User: The target is a type II toxin-antitoxin system HicA family toxin from Bacillota.

Target sequence: MTTDPMEKDVLEGILERKGFTHLNVRKHGNHLVIYSVEDDEKVNRARLTKVTAQYYQLGMADHRGKWESTPFRGTMDEMVTLLTNDFAFALAPW

Starting antibody Fv, numbered sequentially along each chain: VH: QVQLVQSGAEVKKPGASVKVSCKAFGYTFTDYGIHWVRQAPGQGLEWVGWIISLHGYTNYAQKFQGRVTMTRDTSISTAYMELSRLRSDDTAVYYCARLTGYYGSLAIWGQGTMVTVSS VL: DIQMTQSPSSVSASVGDRVTIACRASESVKKALNWYQQRPGKAPQLLIYAASRLQSGVPSRFSGSGSGTDFTLTINSLQPEDFATYYCQQQYGFPLTFGGGTKLEIK

Modelled complex:
């Protein structure tokens, strides 16, 4: 299952609507990678990996940039809600 | 008004278990996870772990792996922390806390629950 | 784990003094650094988040600065109610970790 360009724009729009305007999204294979630019460096924060047409698996980058899987699957809106509520400290502009 | 209210003080013997509760008020419980932080008498703050209230998923500090279990009951907006095989150095005040705001800082704290482990 | 080291462990000062408390991280935490005030017998209260941002309701005599590994909390014109212990805490990496605390005693 691969991602398409519209999914990137939708995710960016959701993040902007929730006030996370410092976050960017890029497409990488079946991943939508959420990142920020901090001290002139790209810092990966989270990713949504497409599982089905409507469902994603959440991954988190640890503080050293290594990807860690989570058990969380859901719609893009559900994954963004989880990120902005319970993982807000992982997304914050540092 | 957002508030976390914890269960009362506990006195336990070494080898026993304790289960502390944290009841949430003033917000949708499943929207935010609950963090647990402890403080031994005269000592600093130590993060124990957290539970995602909606999914029940947990992440524990390595020091507590195998001895701590965090659960919740969404029907009564309550989180729990259970610590087993208690020893005297587990004597501490145990706080529950919730993130708030855009930066996700621990700004909402329960009143604390004193757990005393004595032989 | 990211270790947080506070200094000094205690300080005595008079009302009206300026007090500075230091916090050092074992690796960069960028600006993901919080400061808490804990009065005796009370839960910690968030003072400063994101290294330098005042939590709502916190008096302007409190300020925070720093980025990366070195951070300071400054209290200008110390007041009697500022008698407390102060903790830094990083939220850049898991597990969340706290400094050892700085006990501020009013002369």
């Amino acid at each position: 299952m691969t991602t398409d360009p519209m999914e990137k724009d939708v995710l960016e729009g959701i993040l902007e609507r929730k006030g996370f305007t410092h976050l960017n999204v890029r497409k990488h294979g079946n991943h939508l990678v959420i990142y920020s630019v901090e001290d002139d460096e790209k810092v990966n924060r989270a990713r949504l990996t497409k599982v089905t047409a409507q469902y994603y698996q959440l991954g988190m980058a640890d503080h050293r940039g290594k990807w860690e899987s989570t058990p969380f699957r859901g719609t893009m809106d559900e994954m963004v809600t989880l990120l902005t509520n319970d993982f807000a400290f992982a997304l914050a502009p540092w | 008004q957002v508030q976390l209210v914890q269960s009362g003080a506990e006195v336990k013997k070494p080898g026993a278990s304790v289960k502390v509760s944290c009841k949430a008020f003033g917000y949708t419980f499943t929207d935010y996870g609950i963090h647990w932080v402890r403080q031994a008498p005269g000592q600093g703050l130590e993060w124990v772990g957290w539970i995602i209230s909606l999914h029940g998923y947990t992440n524990y500090a390595q020091k507590f792996q195998g001895r701590v279990t965090m659960t919740r009951d969404t029907s009564i907006s309550t989180a729990y922390m259970e610590l087993s095989r208690l020893r005297s150095d587990d004597t501490a005040v145990y706080y529950c806390a919730r993130l708030t705001g855009y930066y996700g800082s621990l700004a909402i704290w329960g009143q604390g629950t004193m757990v005393t482990v004595s032989s | 784990d990211i270790q947080m080291t506070q200094s000094p462990s205690s300080v005595s000062a008079s009302v009206g003094d300026r007090v500075t408390i230091a916090c050092r991280a074992s690796e960069s935490v960028k600006k993901a650094l919080n400061w808490y005030q804990q009065r005796p017998g009370k839960a910690p209260q968030l003072l400063i988040y994101a290294a330098s941002r005042l939590q709502s309701g916190v008096p302007s005599r409190f300020s925070g600065s720093g980025s990366g590994t070195d951070f300071t909390l400054t209290i200008n014109s110390l007041q009697p109610e500022d008698f407390a212990t102060y903790y830094c805490q990083q939220q850049y990496g898991f597990p969340l970790t706290f400094g050892g605390g700085t006990k501020l005693e009013i002369k």

Advisor: All structures and binding outcomes here are predictions from modelled interfaces, not measurements.

User: How does binding shift, if at all, with heavy-chain p.Tyr103Leu + light-chain p.Tyr92Met?

Advisor: Predicted binding hardly shifts, so the starting design remains the template. Heavy-chain Tyr103, in CDR-H3, rests against target Ala92, Pro93 and Trp94, whereas leucine only grazes that area. In CDR-L3, methionine gives up tyrosine's contacts with target His63 and Trp94. The contacts don't explain why these losses are tolerated.

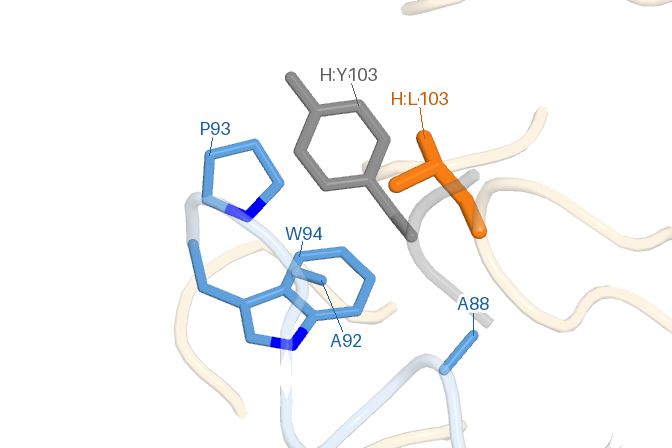
Heavy-chain p.Tyr103Leu, with the old side chain gray, the new one orange, and target Ala88, Ala92, Pro93 and Trp94 blue. These views use one predicted model apiece and draw its polar contacts as dashes; the discussion ignores those that don't recur across predictions.

User: Does heavy-chain p.Tyr103Asn + p.Gly104Pro strengthen the hold on the target?

Advisor: No, predicted binding gets far weaker. Tyr103 covers target Ala92 to Trp94 and Gly104 skims target Ala88 and Phe89, but the variant cannot be placed reliably. Losing the ring or stiffening CDR-H3 could be responsible.

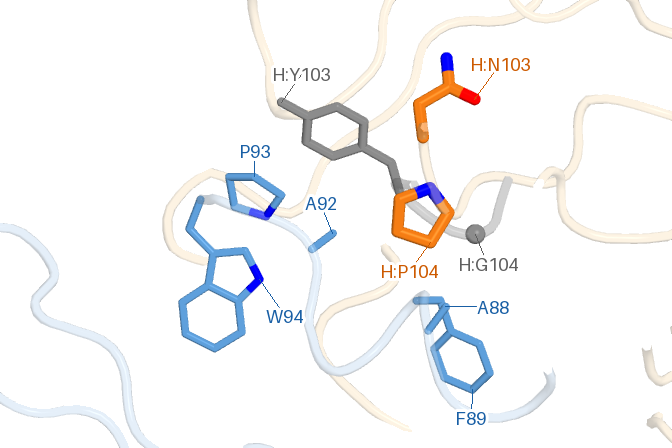
Heavy-chain p.Tyr103Asn + p.Gly104Pro with target Ala88, Phe89 and Ala92 to Trp94.

User: Indicate whether heavy-chain p.Tyr32Lys + p.Gly104Asp raises, lowers or preserves binding.

Advisor: It lowers predicted binding sharply. Tyr32, in CDR-H1, normally leans on target Asn85, and the new contacts are uncertain. A charge replacing Gly104 may sit poorly beside the target's nonpolar Ala88 and Phe89.

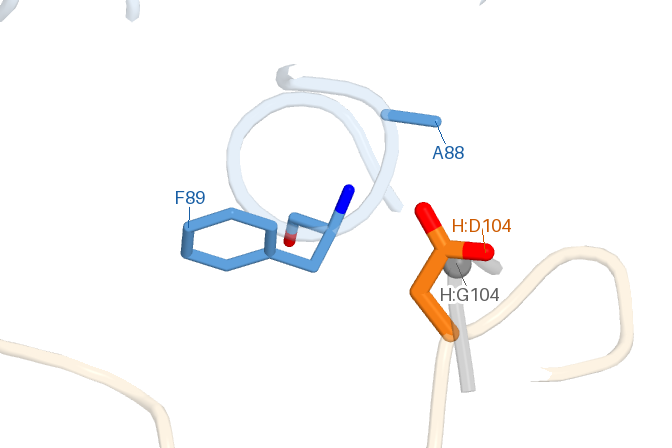
Heavy-chain p.Gly104Asp with target Ala88 and Phe89.

User: Could heavy-chain p.Tyr57Val + p.Tyr102Val weaken the interaction?

Advisor: Unlikely; it is predicted to strengthen it, and this design becomes the template. Val57, in CDR-H2, keeps tyrosine's contacts with target Pro71 and Phe72. Val102, in CDR-H3, still meets target Gly19 and Phe20, but loses Pro93 and the hydrogen bonds to His22 and the Gly19 backbone. Those bonds appear dispensable, though the contacts don't explain the gain.

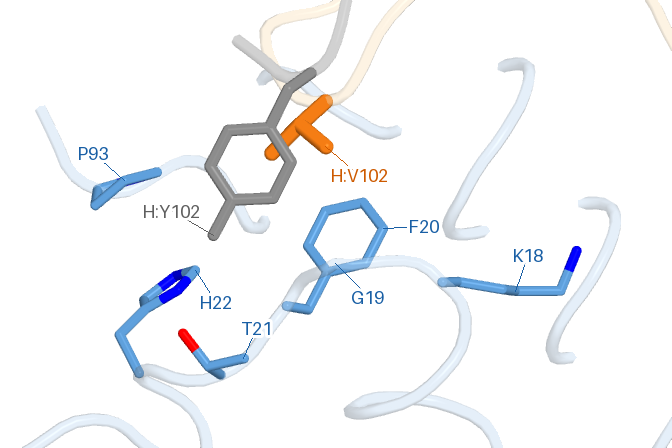
Heavy-chain p.Tyr102Val with target Gly19, Phe20, His22 and Pro93.

User: How does binding shift with heavy-chain p.His55Asp + p.Tyr103Arg?

Advisor: It shifts far downward in the prediction. His55, in CDR-H2, lies against target Phe72, which aspartate scarcely reaches. Arg103 loses target Pro93 and Trp94 and only brushes Ala92. Charged groups probably suit these nonpolar patches poorly.

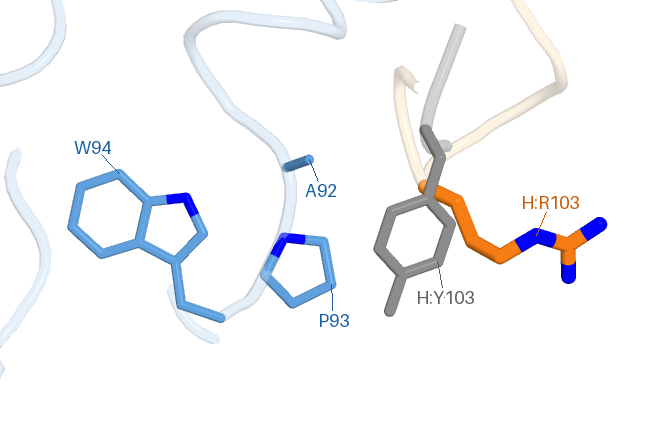
Heavy-chain p.Tyr103Arg with target Ala92, Pro93 and Trp94.

User: Does heavy-chain p.His55Phe + light-chain p.Gln91Trp strengthen binding?

Advisor: No, predicted binding gets weaker. Heavy-chain Phe55 adds target Met79 and Leu82 to the Phe72 contact, and tryptophan in CDR-L3 presses on target Phe89 and Trp94, which glutamine only grazes. However, heavy-chain Val102 loses target Gly19 and Phe20, so added bulk may displace another part of the interface.

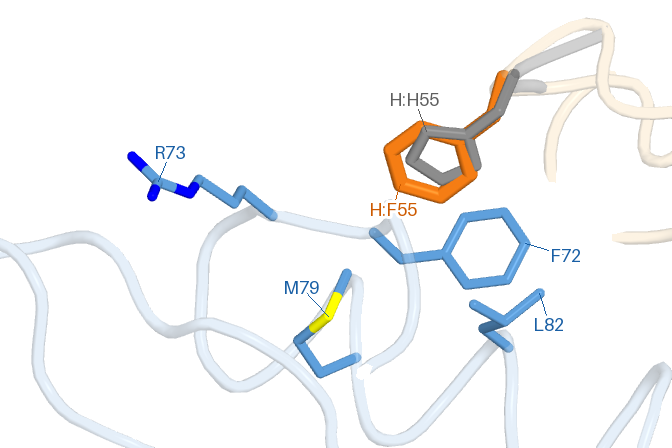
Heavy-chain p.His55Phe with target Phe72, Arg73, Met79 and Leu82.

User: Does heavy-chain p.His55Tyr + p.Val57Tyr raise, lower or preserve binding?

Advisor: It raises predicted binding, making this design the template. Tyr55 keeps target Phe72, adds Met79 and hydrogen-bonds to the Arg73 backbone. The restored Tyr57 meets target Pro71 and Phe72, as valine does. Larger rings plausibly cover this hydrophobic patch better, though neither mutation is isolated.

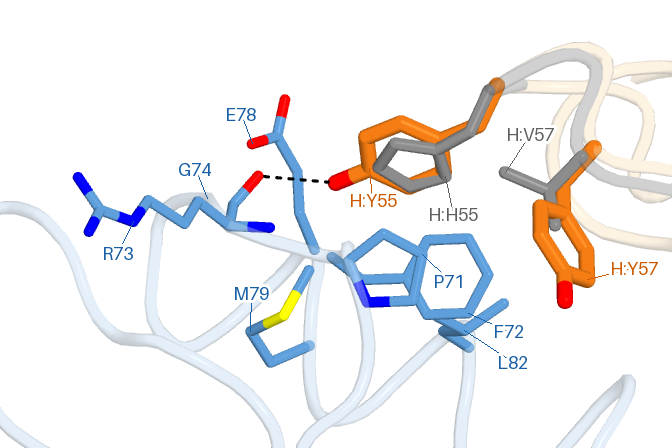
Heavy-chain p.His55Tyr + p.Val57Tyr with target Pro71, Phe72, Arg73 and Met79.

User: Could heavy-chain p.Tyr103Phe + light-chain p.Ala50Val weaken the interaction?

Advisor: Yes, it is predicted to weaken it. Heavy-chain Phe103 keeps target Ala92 and Pro93 but trades Trp94 for Phe20 and His22. In CDR-L2, valine skims target Pro93 instead of Trp94, which light-chain Gln91 also loses. Uncovering that large nonpolar ring may be the cost.

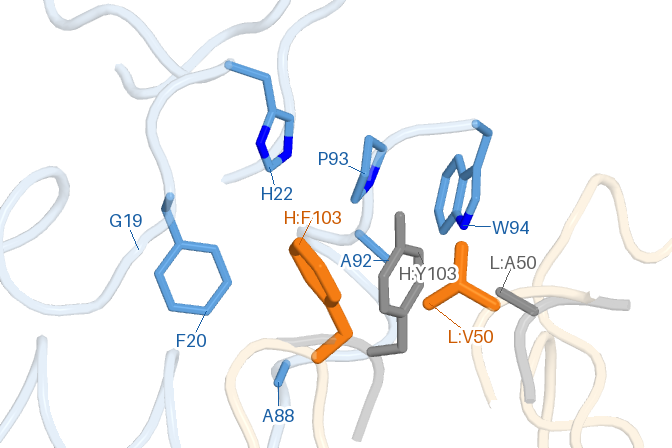
Heavy-chain p.Tyr103Phe + light-chain p.Ala50Val with target Phe20, His22 and Ala92 to Trp94.

User: Which way does binding shift, if any, with heavy-chain p.Tyr55Phe + light-chain p.Pro95Thr?

Advisor: Predicted binding shifts upward, and this design becomes the template. Heavy-chain Phe55 retains target Phe72 and Met79 without the hydrogen bond to Arg73. Neither proline nor threonine at light-chain 95 steadily touches the target, but neighbouring Phe94 gains target Met60 and Phe87. Replacing proline may let CDR-L3 settle differently, though either mutation could contribute.

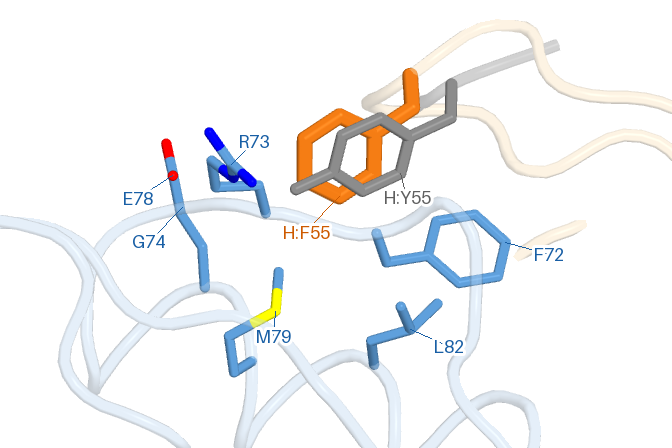
Heavy-chain p.Tyr55Phe with target Phe72, Arg73 and Met79.

User: Does heavy-chain p.Leu99Trp + p.Gly101Asp strengthen the hold?

Advisor: No, predicted binding gets far weaker. In the template's CDR-H3, Leu99 contacts target Asp86 and Gly101 brushes target Thr84 and Ala88. The variant has no dependable bound arrangement, perhaps because the extra bulk and charge fit poorly there.

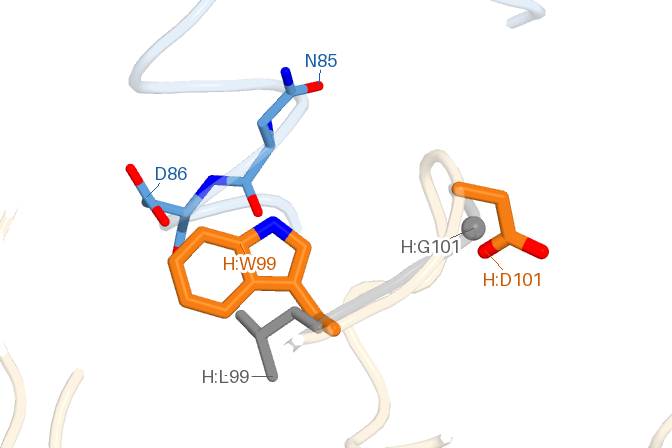
Heavy-chain p.Leu99Trp + p.Gly101Asp laid onto the template's pose, with target Asn85 and Asp86.

User: Indicate whether heavy-chain p.Tyr32Leu + p.Tyr103Ile raises, lowers or preserves binding.

Advisor: It lowers predicted binding greatly. Leu32 keeps target Asn85, while Ile103 keeps target Ala92 and Trp94 but loses Pro93. Heavy-chain Asp31 also loses target Thr81, and light-chain Phe94 loses target Phe89. With other contacts gained, these losses only partly explain the drop.

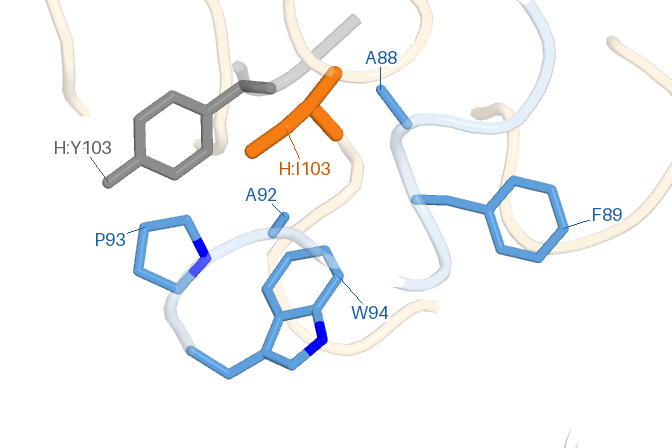
Heavy-chain p.Tyr103Ile with target Ala92, Pro93 and Trp94.

User: Could heavy-chain p.Gly101Asp + p.Tyr103His weaken the interaction?

Advisor: Yes, it is predicted to weaken it severely. No trustworthy model shows what replaces Tyr103's contacts with target Ala92 to Trp94. Both designs carrying Asp101 fare this way, suggesting that an acid near target Thr84 and Ala88 is unwelcome, though it is never tested alone.

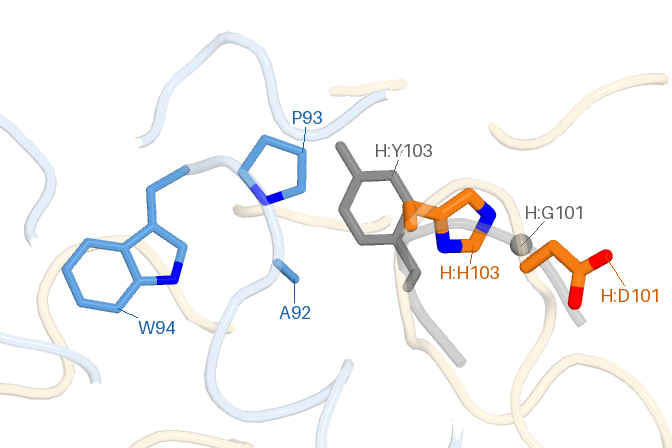
Heavy-chain p.Gly101Asp + p.Tyr103His with target Ala92, Pro93 and Trp94.

User: How does binding shift with heavy-chain p.Phe55Arg + light-chain p.Gln91His?

Advisor: Predicted binding shifts steeply downward. Arginine keeps target Phe72 but loses Met79, while histidine turns a faint contact with target Phe89 into a hydrogen bond to its backbone. The heavy chain gains contacts with Phe89 but loses some along the target helix, at Glu78, Thr81 and Asn85. Charge at heavy-chain 55 again looks unsuitable.

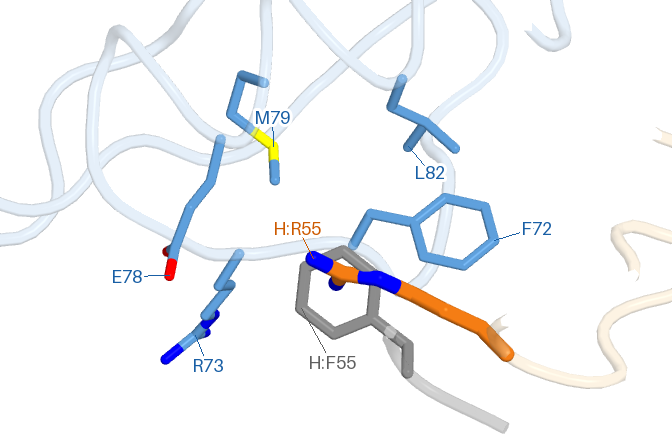
Heavy-chain p.Phe55Arg with target Phe72, Glu78 and Met79.

User: Does heavy-chain p.Phe55Tyr + p.Tyr103His strengthen binding?

Advisor: No, predicted binding gets much weaker. Tyr55 keeps target Phe72 and swaps Met79 for Leu82. His103 loses target Trp94 and hardly reaches Ala92 and Pro93. Since Tyr55 serves in an earlier template, the smaller, more polar histidine is the likelier cause.

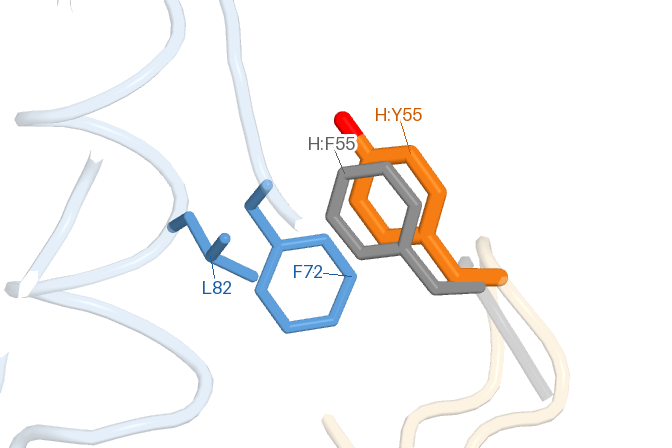
Heavy-chain p.Phe55Tyr, with the old binder laid onto the new pose, beside target Phe72 and Leu82.

User: Does heavy-chain p.Gly101Ile + p.Gly104Lys raise, lower or preserve binding?

Advisor: It lowers predicted binding. Both glycines skim target Ala88, whereas neither replacement makes a lasting contact. Heavy-chain Ile52 and Leu99 lose target Asp86, and heavy-chain Val102 loses target Gly19. The glycines may permit a loop shape that side chains disturb.

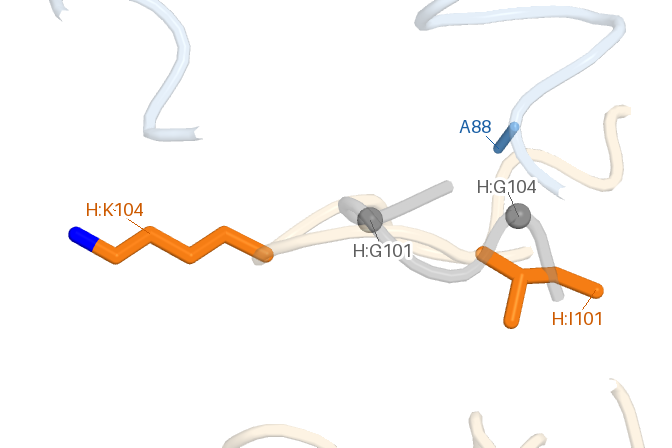
Heavy-chain p.Gly101Ile + p.Gly104Lys with target Ala88.

User: Which design is best overall?

Advisor: The template carrying heavy-chain p.His55Phe + p.Tyr102Val + light-chain p.Pro95Thr. It is predicted to bind far better than the starting design, with a confidently modelled interface.

Its sequence: VH: QVQLVQSGAEVKKPGASVKVSCKAFGYTFTDYGIHWVRQAPGQGLEWVGWIISLFGYTNYAQKFQGRVTMTRDTSISTAYMELSRLRSDDTAVYYCARLTGVYGSLAIWGQGTMVTVSS VL: DIQMTQSPSSVSASVGDRVTIACRASESVKKALNWYQQRPGKAPQLLIYAASRLQSGVPSRFSGSGSGTDFTLTINSLQPEDFATYYCQQQYGFTLTFGGGTKLEIK

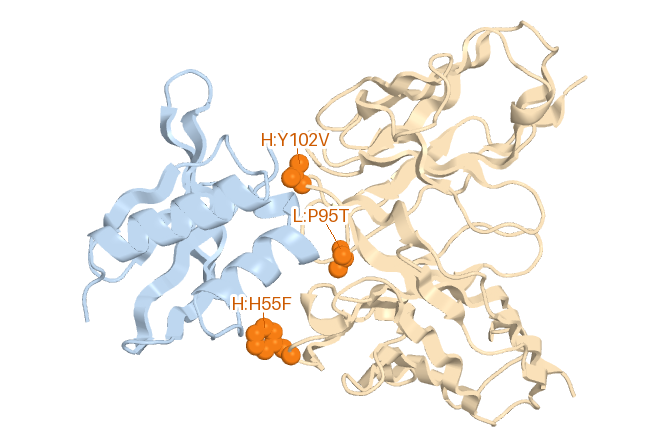
The final complex, with the target pale blue, the binder pale orange and side chains that differ from the start as orange spheres.

User: What does this target want from a binder?

Advisor: The predictions favor covering its nonpolar patches. Heavy-chain Trp50, Ile52, Phe55 and Tyr57 together cover target Pro71, Phe72, Met79, Leu82 and Phe87, while light-chain Phe94 meets target Met60, Phe87 and Phe89. The backbones of heavy-chain Asp31 and Gly33 add hydrogen bonds to target Asn85 and Asp86.

In the heavy chain, the favored designs have phenylalanine or tyrosine at 55, leucine at 99, a compact valine at 102 and glycines at 101 and 104. They keep Tyr103 against target Ala92 to Trp94; among its replacements, only leucine appears in a design that holds level. In the light chain, Lys31, Ala32 and Ala50 help cover target Trp94, and threonine fits at 95.

The predictions disfavor charge at heavy-chain 55 or 103, replacing those CDR-H3 glycines, and gaining contact on one patch at another's expense. Because every mutation comes paired, these preferences for single positions remain inferences.